# Fitting a nanobody to ferrous iron transport protein A

The surface this nanobody covers on ferrous iron transport protein A from Ruminobacter centers on an exposed strand, with helices to one side and further strands and loops to the other. All structures and binding effects here come from a computer model, not from measurement.

Target sequence: MILKDMKVGQRGRIIKLHSEGTYNRRLCEMGFIPGTEFTVTHCAPLGSPMAIAVRGYEIIVGIDDARKVEVETI

Starting nanobody: QVQLVESGGGLVQAGGSLRLSCAASGRTSSITAFGWFRQAPGKEREIVGAIVWALDPPYYADSVRGRVTISRDYAQNTVYLQMNSLKPEDTAVYYCAAVAGSESFNINDPNDYDYWGQGTQVTVSS

The predicted pose of the binder on its target:
């Protein structure tokens, strides 16, 4: 499933990202790497932006990124 | 171009309160979030809290949770940081910062913020 479709309070694990150059590097630097666990903490009424908690950080995820991150619920 | 100006800092006794203001001017329509950061002597700049336009409620760091409130005045393009029950360890320079655009960002990372004020000193005496 993709990150965009997760709901507030769900826990997940990152499976896969798109591998587009600089864009993918920025996501990896923020902690979007395969195997990373996260919790969805907030979601705007229209589904974007959304917030996730990762290793003590709070990441605000824009719609383009939320569509490109494959995840699983845990 | 966006300019941020902080005000409201000063000297206060432990247990007291202060309200900081951050006035934004310029091309503010692209701003999607404001963050309050602080830097104590000899320490790295750390998040205090942030308000993201589309999300509720504001984010607060654990070290200040329950003692601070972030609010905004859309008519004046101003964001406030209300601090209560102040402690000597809250002594720091407080900075307002803003994020522009819709890209993903880490609330906690100062390097993800596009615009910064010059800071206002808060000193809490015991």
């Amino acid at each position: 499933m993709i990150l965009k479709d997760m709901k507030v309070g769900q826990r997940g694990r990152i499976i896969k990202l798109h591998s587009e150059g600089t864009y993918n590097r920025r996501l990896c630097e923020m902690g979007f790497i395969p195997g990373t666990e996260f919790t969805v903490t907030h979601c705007a009424p229209l589904g974007s932006p959304m917030a996730i908690a990762v290793r003590g950080y709070e990441i605000i995820v824009g719609i383009d990124d939320a569509r490109k991150v494959e995840v699983e619920t845990i | 171009q966006v300019q941020l100006v902080e005000s409201g800092g000063g000297l206060v006794q432990a247990g007291g309160s202060l309200r900081l203001s951050c006035a934004a001017s310029g091309r503010t329509s692209s701003i999607t979030a404001f963050g309050w950061f602080r830097q104590a002597p000899g320490k790295e700049r750390e998040i205090v809290g942030a308000i993201v336009w589309a999300l509720d409620p504001p984010y607060y760091a654990d070290s200040v949770r329950g003692r601070v409130t972030i609010s905004r005045d859309y008519a004046q393009n101003t964001v406030y940081l209300q601090m209560n029950s102040l402690k000597p360890e809250d002594t720091a320079v407080y900075y307002c910062a803003a994020v522009a655009g819709s890209e993903s960002f880490n609330i906690n990372d100062p390097n993800d913020y596009d615009y910064w004020g010059q800071g206002t000193q808060v000193t809490v005496s015991s």

Residues are numbered sequentially along each chain, without an antibody scheme. At the start, the binder's CDR3 loop pairs its backbone with target E58 and I60, while CDR2 rests on target H42, C43, A44, P49, E58 and I60. Each variant is made from, and compared with, the best design so far, called the baseline. Swaps always refer to the binder.

## 1. E103W/F105V

Binder E103 grazes target R26, while F105 lies against target I60 and pairs with its backbone. What does E103W/F105V do? It is predicted to be very harmful, and no reliable binding arrangement emerges. Losing the aromatic ring or adding tryptophan's bulk could be responsible.

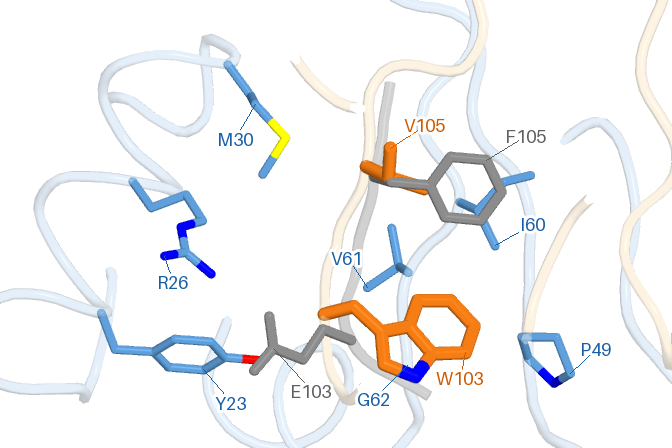
E103W/F105V is shown with old side chains in gray, new ones in orange and target residues, including R26, M30 and I60, in blue. Only one of the repeated predictions is pictured each time, with dashes for its possible hydrogen bonds; the text counts only contacts that most of the models share.

## 2. V52Y/E103D/N108V

Binder V52 touches target I60, E103 brushes target R26, and N108 meets target Y57 and hydrogen-bonds to the backbone of target E58. How does V52Y/E103D/N108V fare? It is predicted to impair binding, and the binder's placement becomes uncertain. Tyrosine may crowd the strand, or the asparagine's amide may be missed.

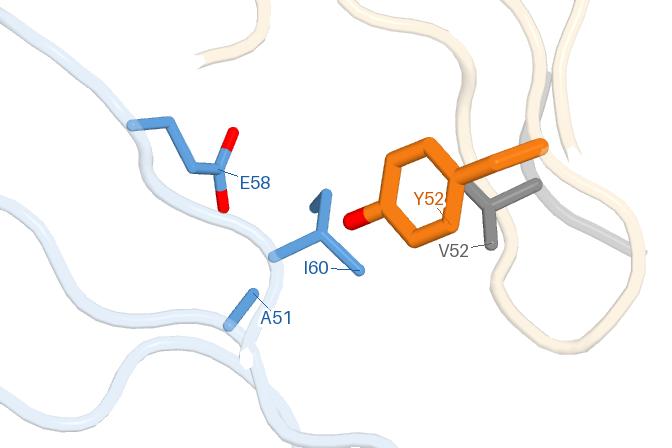
V52Y appears beside target A51, E58 and I60.

## 3. N106Y

Binder N106 rests on target Y57 and I59. What happens when N106Y puts a ring there? The swap is predicted to be harmful. Tyrosine keeps both neighbors and adds packing and a hydrogen bond to target M30, at its backbone, while binder L55 leaves target H42. These contacts do not clearly explain the result.

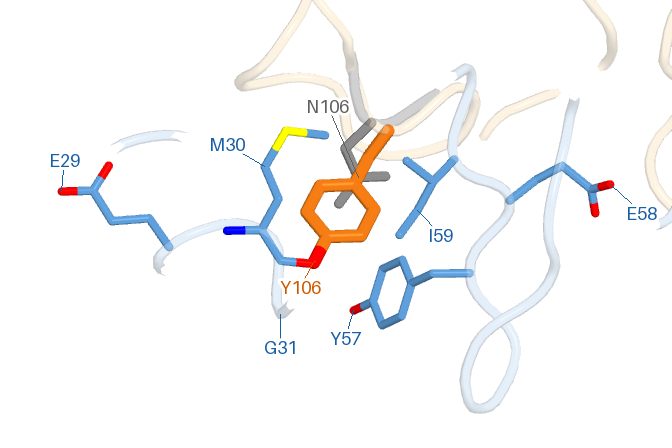
N106Y is drawn with target M30, Y57 and I59.

## 4. S104T

Binder S104 hydrogen-bonds to target D65, to the backbone of target G62 and, through its own backbone, to target R26. Does the extra methyl group of S104T matter? It is predicted to improve binding, and this variant becomes the baseline.

Threonine keeps those bonds and nestles against target M30 and V61, while binder E103 gains a backbone bond with target G62. The methyl probably fills nonpolar space without disturbing the hydroxyl.

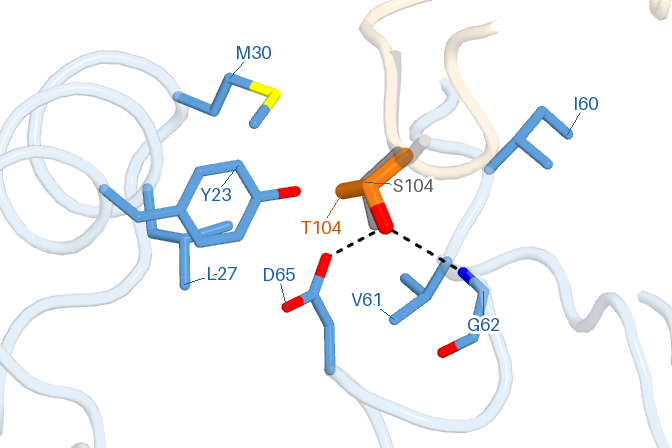
S104T sits among target M30, V61, G62 and D65.

## 5. L55D/D56G/D112R

Binder L55 covers target H42, C43, A44 and P49, D56 skims target H42, and D112 forms a salt bridge with target R26. What follows from L55D/D56G/D112R? It is predicted to impair binding severely.

Binder D55 trades the leucine's neighbors for target P45, R112 brings positive charge close to target R26, and N108 loses its hold on the strand. Lost packing and charge repulsion may both contribute.

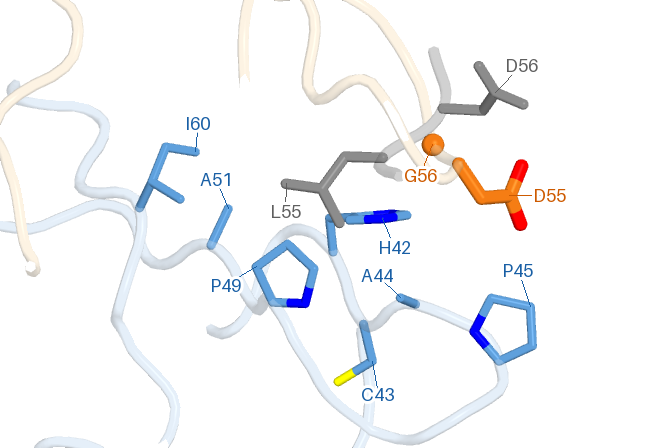
L55D/D56G is shown near target H42, A44, P45 and P49.

## 6. W53L/T104S/N111D

Binder W53 grazes target P49, T104 supplements its hydrogen bonds by touching target M30 and V61, and N111 has no lasting partner. Where does W53L/T104S/N111D land? It is predicted to be harmless but no help, so the baseline stands.

Serine keeps target M30, G62 and D65 but loses V61 and R26, and binder D112 loses its salt bridge. The contacts leave the even outcome unexplained.

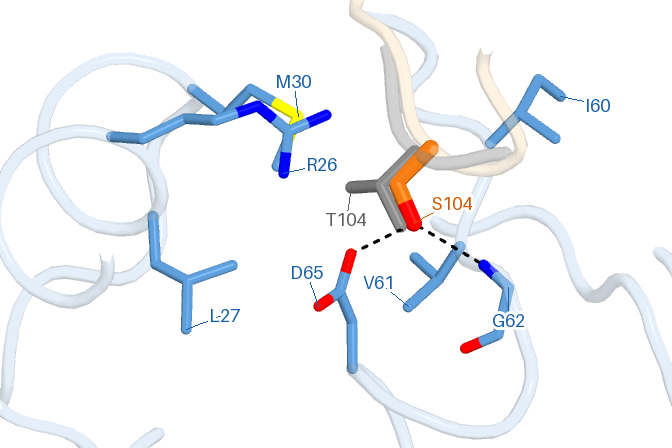
T104S appears with target R26, M30, V61 and D65.

## 7. F105L/I107L/N108P

Binder F105 and I107 pair with the backbones of target I60 and E58, and N108 contacts target Y57 and E58. How does this stretch take F105L/I107L/N108P? The variant is predicted to be very harmful, with no dependable docking. Proline lacks a backbone NH and may distort the pairing, though the missing ring is also a suspect.

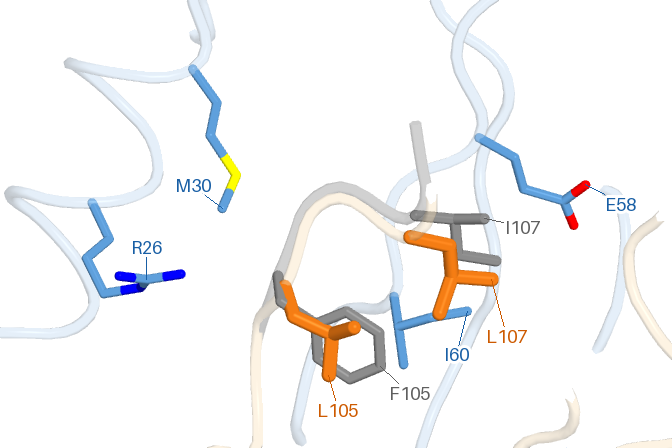
F105L/I107L is drawn beside target E58 and I60.

## 8. V52I/N106L

In the baseline, binder V52 touches target I60 and N106 touches target I59. What comes of the added hydrocarbon in V52I/N106L? The pair is predicted to impair binding. Isoleucine still meets target I60, and leucine reaches target M30, Y57 and I59, so the contacts offer no clear cause.

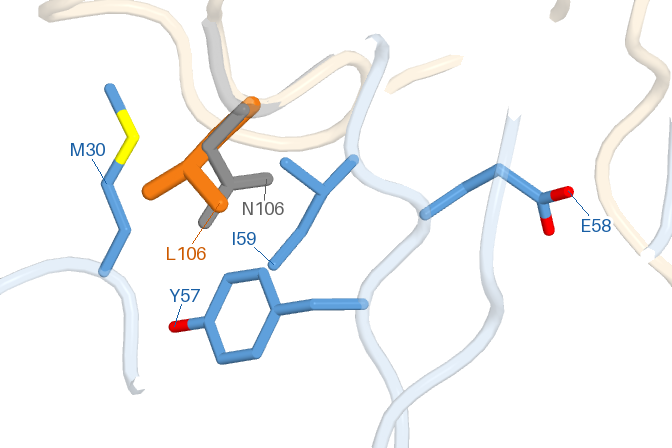
N106L lies near target M30, Y57 and I59.

## 9. F105A

Binder F105 both leans on target I60 and bonds to its backbone. What if F105A trims the side chain to a methyl? This is predicted to impair binding greatly, and the binder cannot be placed with confidence. Alanine could still make the backbone bond, so the ring itself probably matters, through packing or by shaping CDR3.

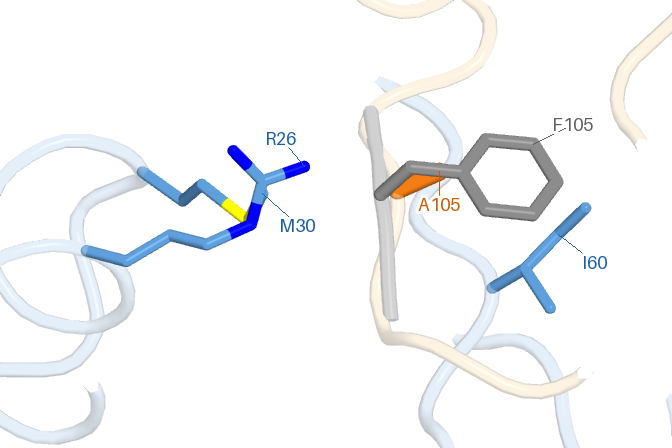
F105A is shown with target R26, M30 and I60.

## 10. W53P/P57T/N106R

Binder W53 and P57 lightly touch target P49 and H42, respectively, and N106 rests on target I59. What is the effect of W53P/P57T/N106R? It is predicted to be helpful, and all three swaps enter the baseline.

Binder R106 spans target M30, Y57 and I59, while P53 has no stable contact and T57 still only brushes target H42. Binder T104 gains target L27, N108 bonds to the backbone of target G56, and D109 meets target Y57, though L55 leaves target C43. Arginine's flexible stem and water-friendly tip may suit this patch better than tyrosine or leucine, but its share is not isolated.

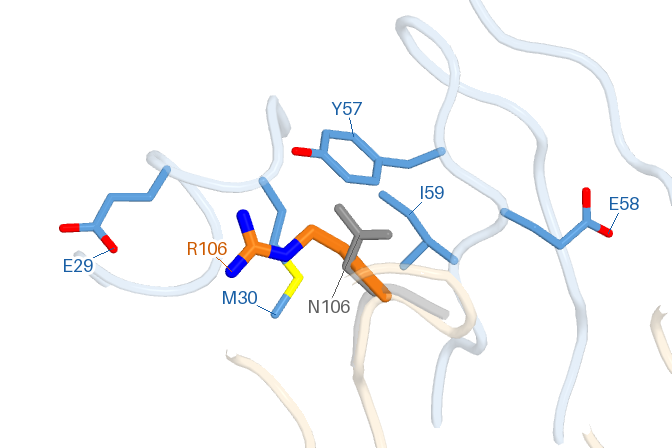
N106R appears alongside target E29, M30, Y57 and I59.

## 11. T32K/I107L

Binder T32, in CDR1, has no regular contact, whereas I107 lies on target E58 and I60 and pairs with the former's backbone. Does T32K/I107L change anything? It is predicted to improve binding, and both swaps carry forward.

Leucine keeps the same contacts, lysine finds no steady partner, and binder T57 settles against target H42. A subtler fit or altered charge might be at work, but the contacts cannot say which.

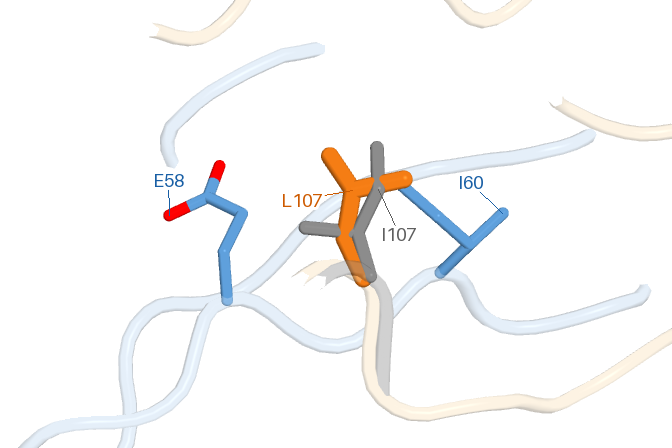
I107L is drawn against target E58 and I60.

## 12. T104S/R106N/L107I

Binder T104 touches target L27, M30 and V61, R106 covers target M30, Y57 and I59, and L107 meets target E58 and I60. What happens when T104S/R106N/L107I restores the starting residues? The reversal is predicted to be harmful.

Serine loses target L27 and V61, asparagine loses target M30, and binder N108 and D109 release target G56 and Y57, respectively. Thinner packing along CDR3 is a plausible cause.

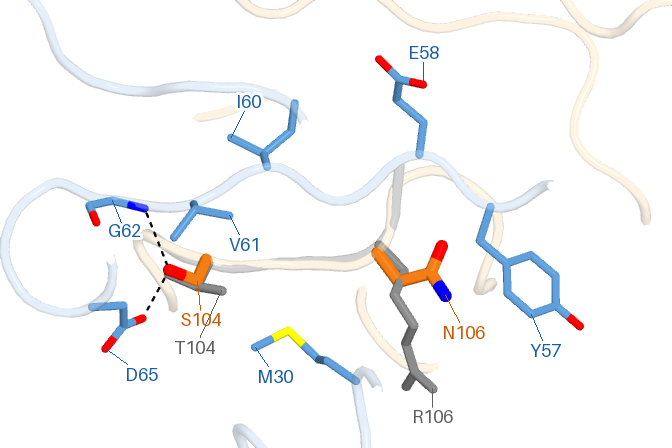
T104S/R106N is shown with target M30, Y57, V61 and D65.

## 13. T104A

Besides its packing, binder T104 hydrogen-bonds to target R26, G62 and D65. How does the smaller side chain of T104A do? It is predicted to be very harmful. Alanine makes only glancing contact with target R26, L27, M30, I60 and D65, which suggests that the hydroxyl anchors this part of the loop.

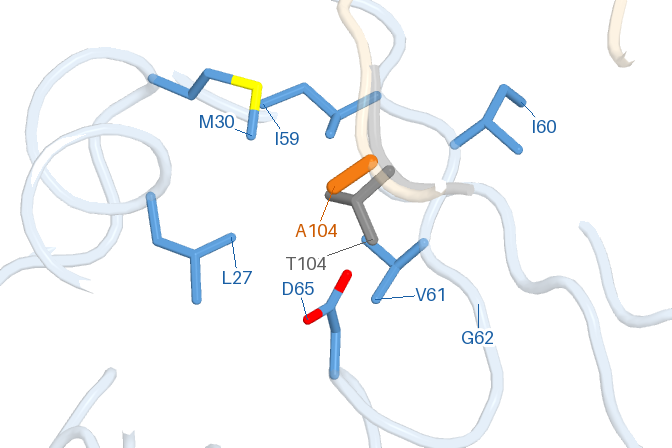
T104A sits near target L27, M30, G62 and D65.

## 14. L55Y

Binder L55 now lies over target H42, A44 and P49. What difference does L55Y make? The swap is predicted to leave binding about the same and is not kept. Tyrosine retains target H42 and A44 but loses P49, so this patch seems to accept more than one largely nonpolar shape.

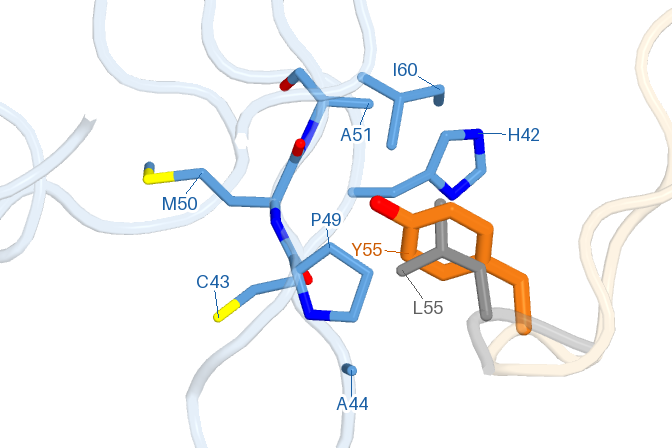
L55Y appears beside target H42, A44 and P49.

## 15. T104M

Binder T104 touches nonpolar target L27, M30 and V61 and bonds to target R26, G62 and D65. What about the longer, oilier side chain of T104M? It is predicted to impair binding sharply. Methionine reaches further, to target F32 and I59, but the hydrogen bonds vanish. Extra packing apparently cannot replace them.

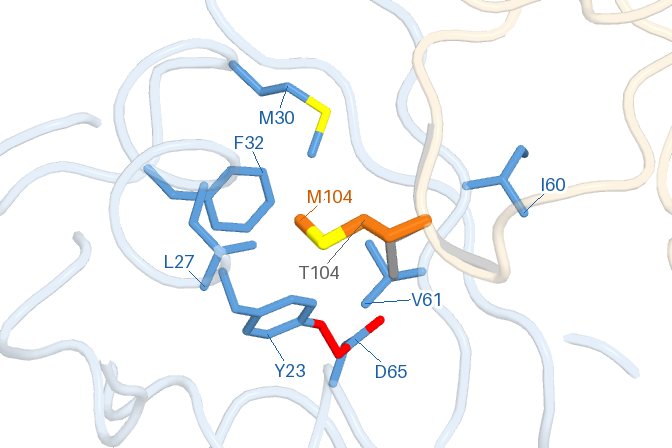
T104M is drawn among target L27, M30, F32 and D65.

## 16. F105Y/L107Y

Binder F105 and L107 lie along target I60 and E58, backbone bonded to backbone. How does F105Y/L107Y play out? It is predicted to be harmful.

Binder Y105 keeps its contacts, but Y107 loses its backbone bond and target I60. Binder R106 and N108 also shed contacts, despite gains elsewhere with target I60 and R26. The ring at 107 may pry the loop from the strand, although neither swap is tested alone.

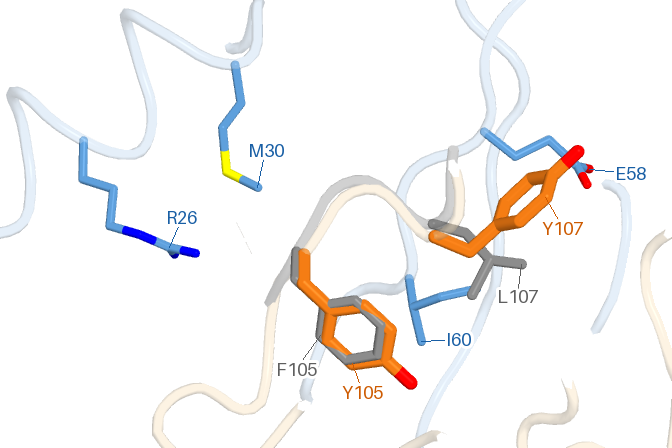
F105Y/L107Y is shown next to target E58 and I60.

## 17. L55K/L107I

Binder L55 contacts target H42, A44 and P49, and L107 contacts target E58 and I60. What does L55K/L107I bring? It is predicted to impair binding.

Isoleucine preserves the strand contacts. Lysine gains target I60 and a salt bridge with target E58 but leaves target A44 and P49, and binder T57 loosens from target H42. The bridge may not repay the lost packing, or the reversal at 107 may carry the cost.

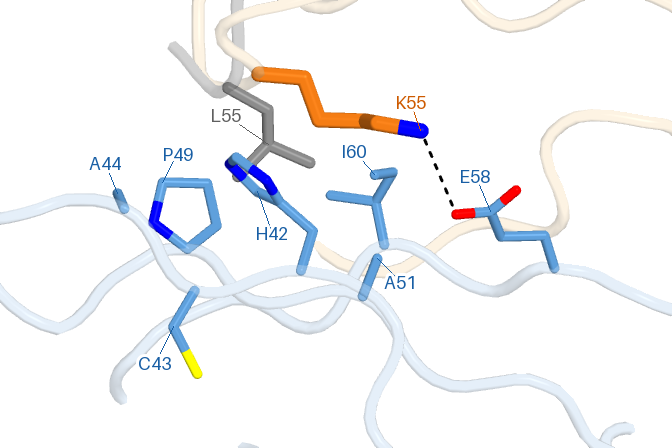
L55K appears with target H42, P49, E58 and I60.

## What this target wants from a binder

The best design is variant 11, which carries T32K/W53P/P57T/S104T/N106R/I107L. It is predicted to bind far better than the start, with a confidently modelled interface.

Its sequence: QVQLVESGGGLVQAGGSLRLSCAASGRTSSIKAFGWFRQAPGKEREIVGAIVPALDTPYYADSVRGRVTISRDYAQNTVYLQMNSLKPEDTAVYYCAAVAGSETFRLNDPNDYDYWGQGTQVTVSS

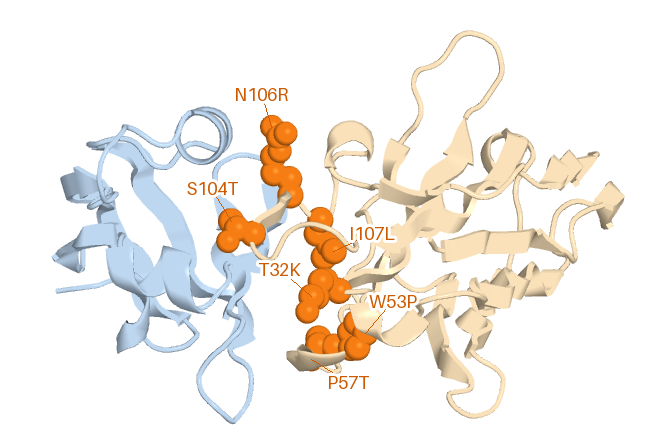
The whole complex shows the target in pale blue and the binder in pale orange, with side chains that differ from the start as orange spheres.

The predictions favor a CDR3 that pairs its backbone with target E58, I60 and G62. Binder position 104 wants a small hydroxyl-bearing side chain, preferably threonine, which bonds to target G62 and D65 while touching target L27, M30 and V61. Position 105 does best as phenylalanine. Arginine at 106 and leucine at 107 are favored too, though each arrives with other swaps. On the flanks, the favored design keeps binder N108 against the strand and D112 opposite target R26, while leucine or tyrosine at 55 can cover target H42 and A44.

The predictions argue against removing the hydroxyl at binder 104, removing the ring at 105 or placing tyrosine at 106. Combined swaps suggest, less firmly, avoiding charge at 55, a ring at 107, valine or proline at 108 and positive charge at 112.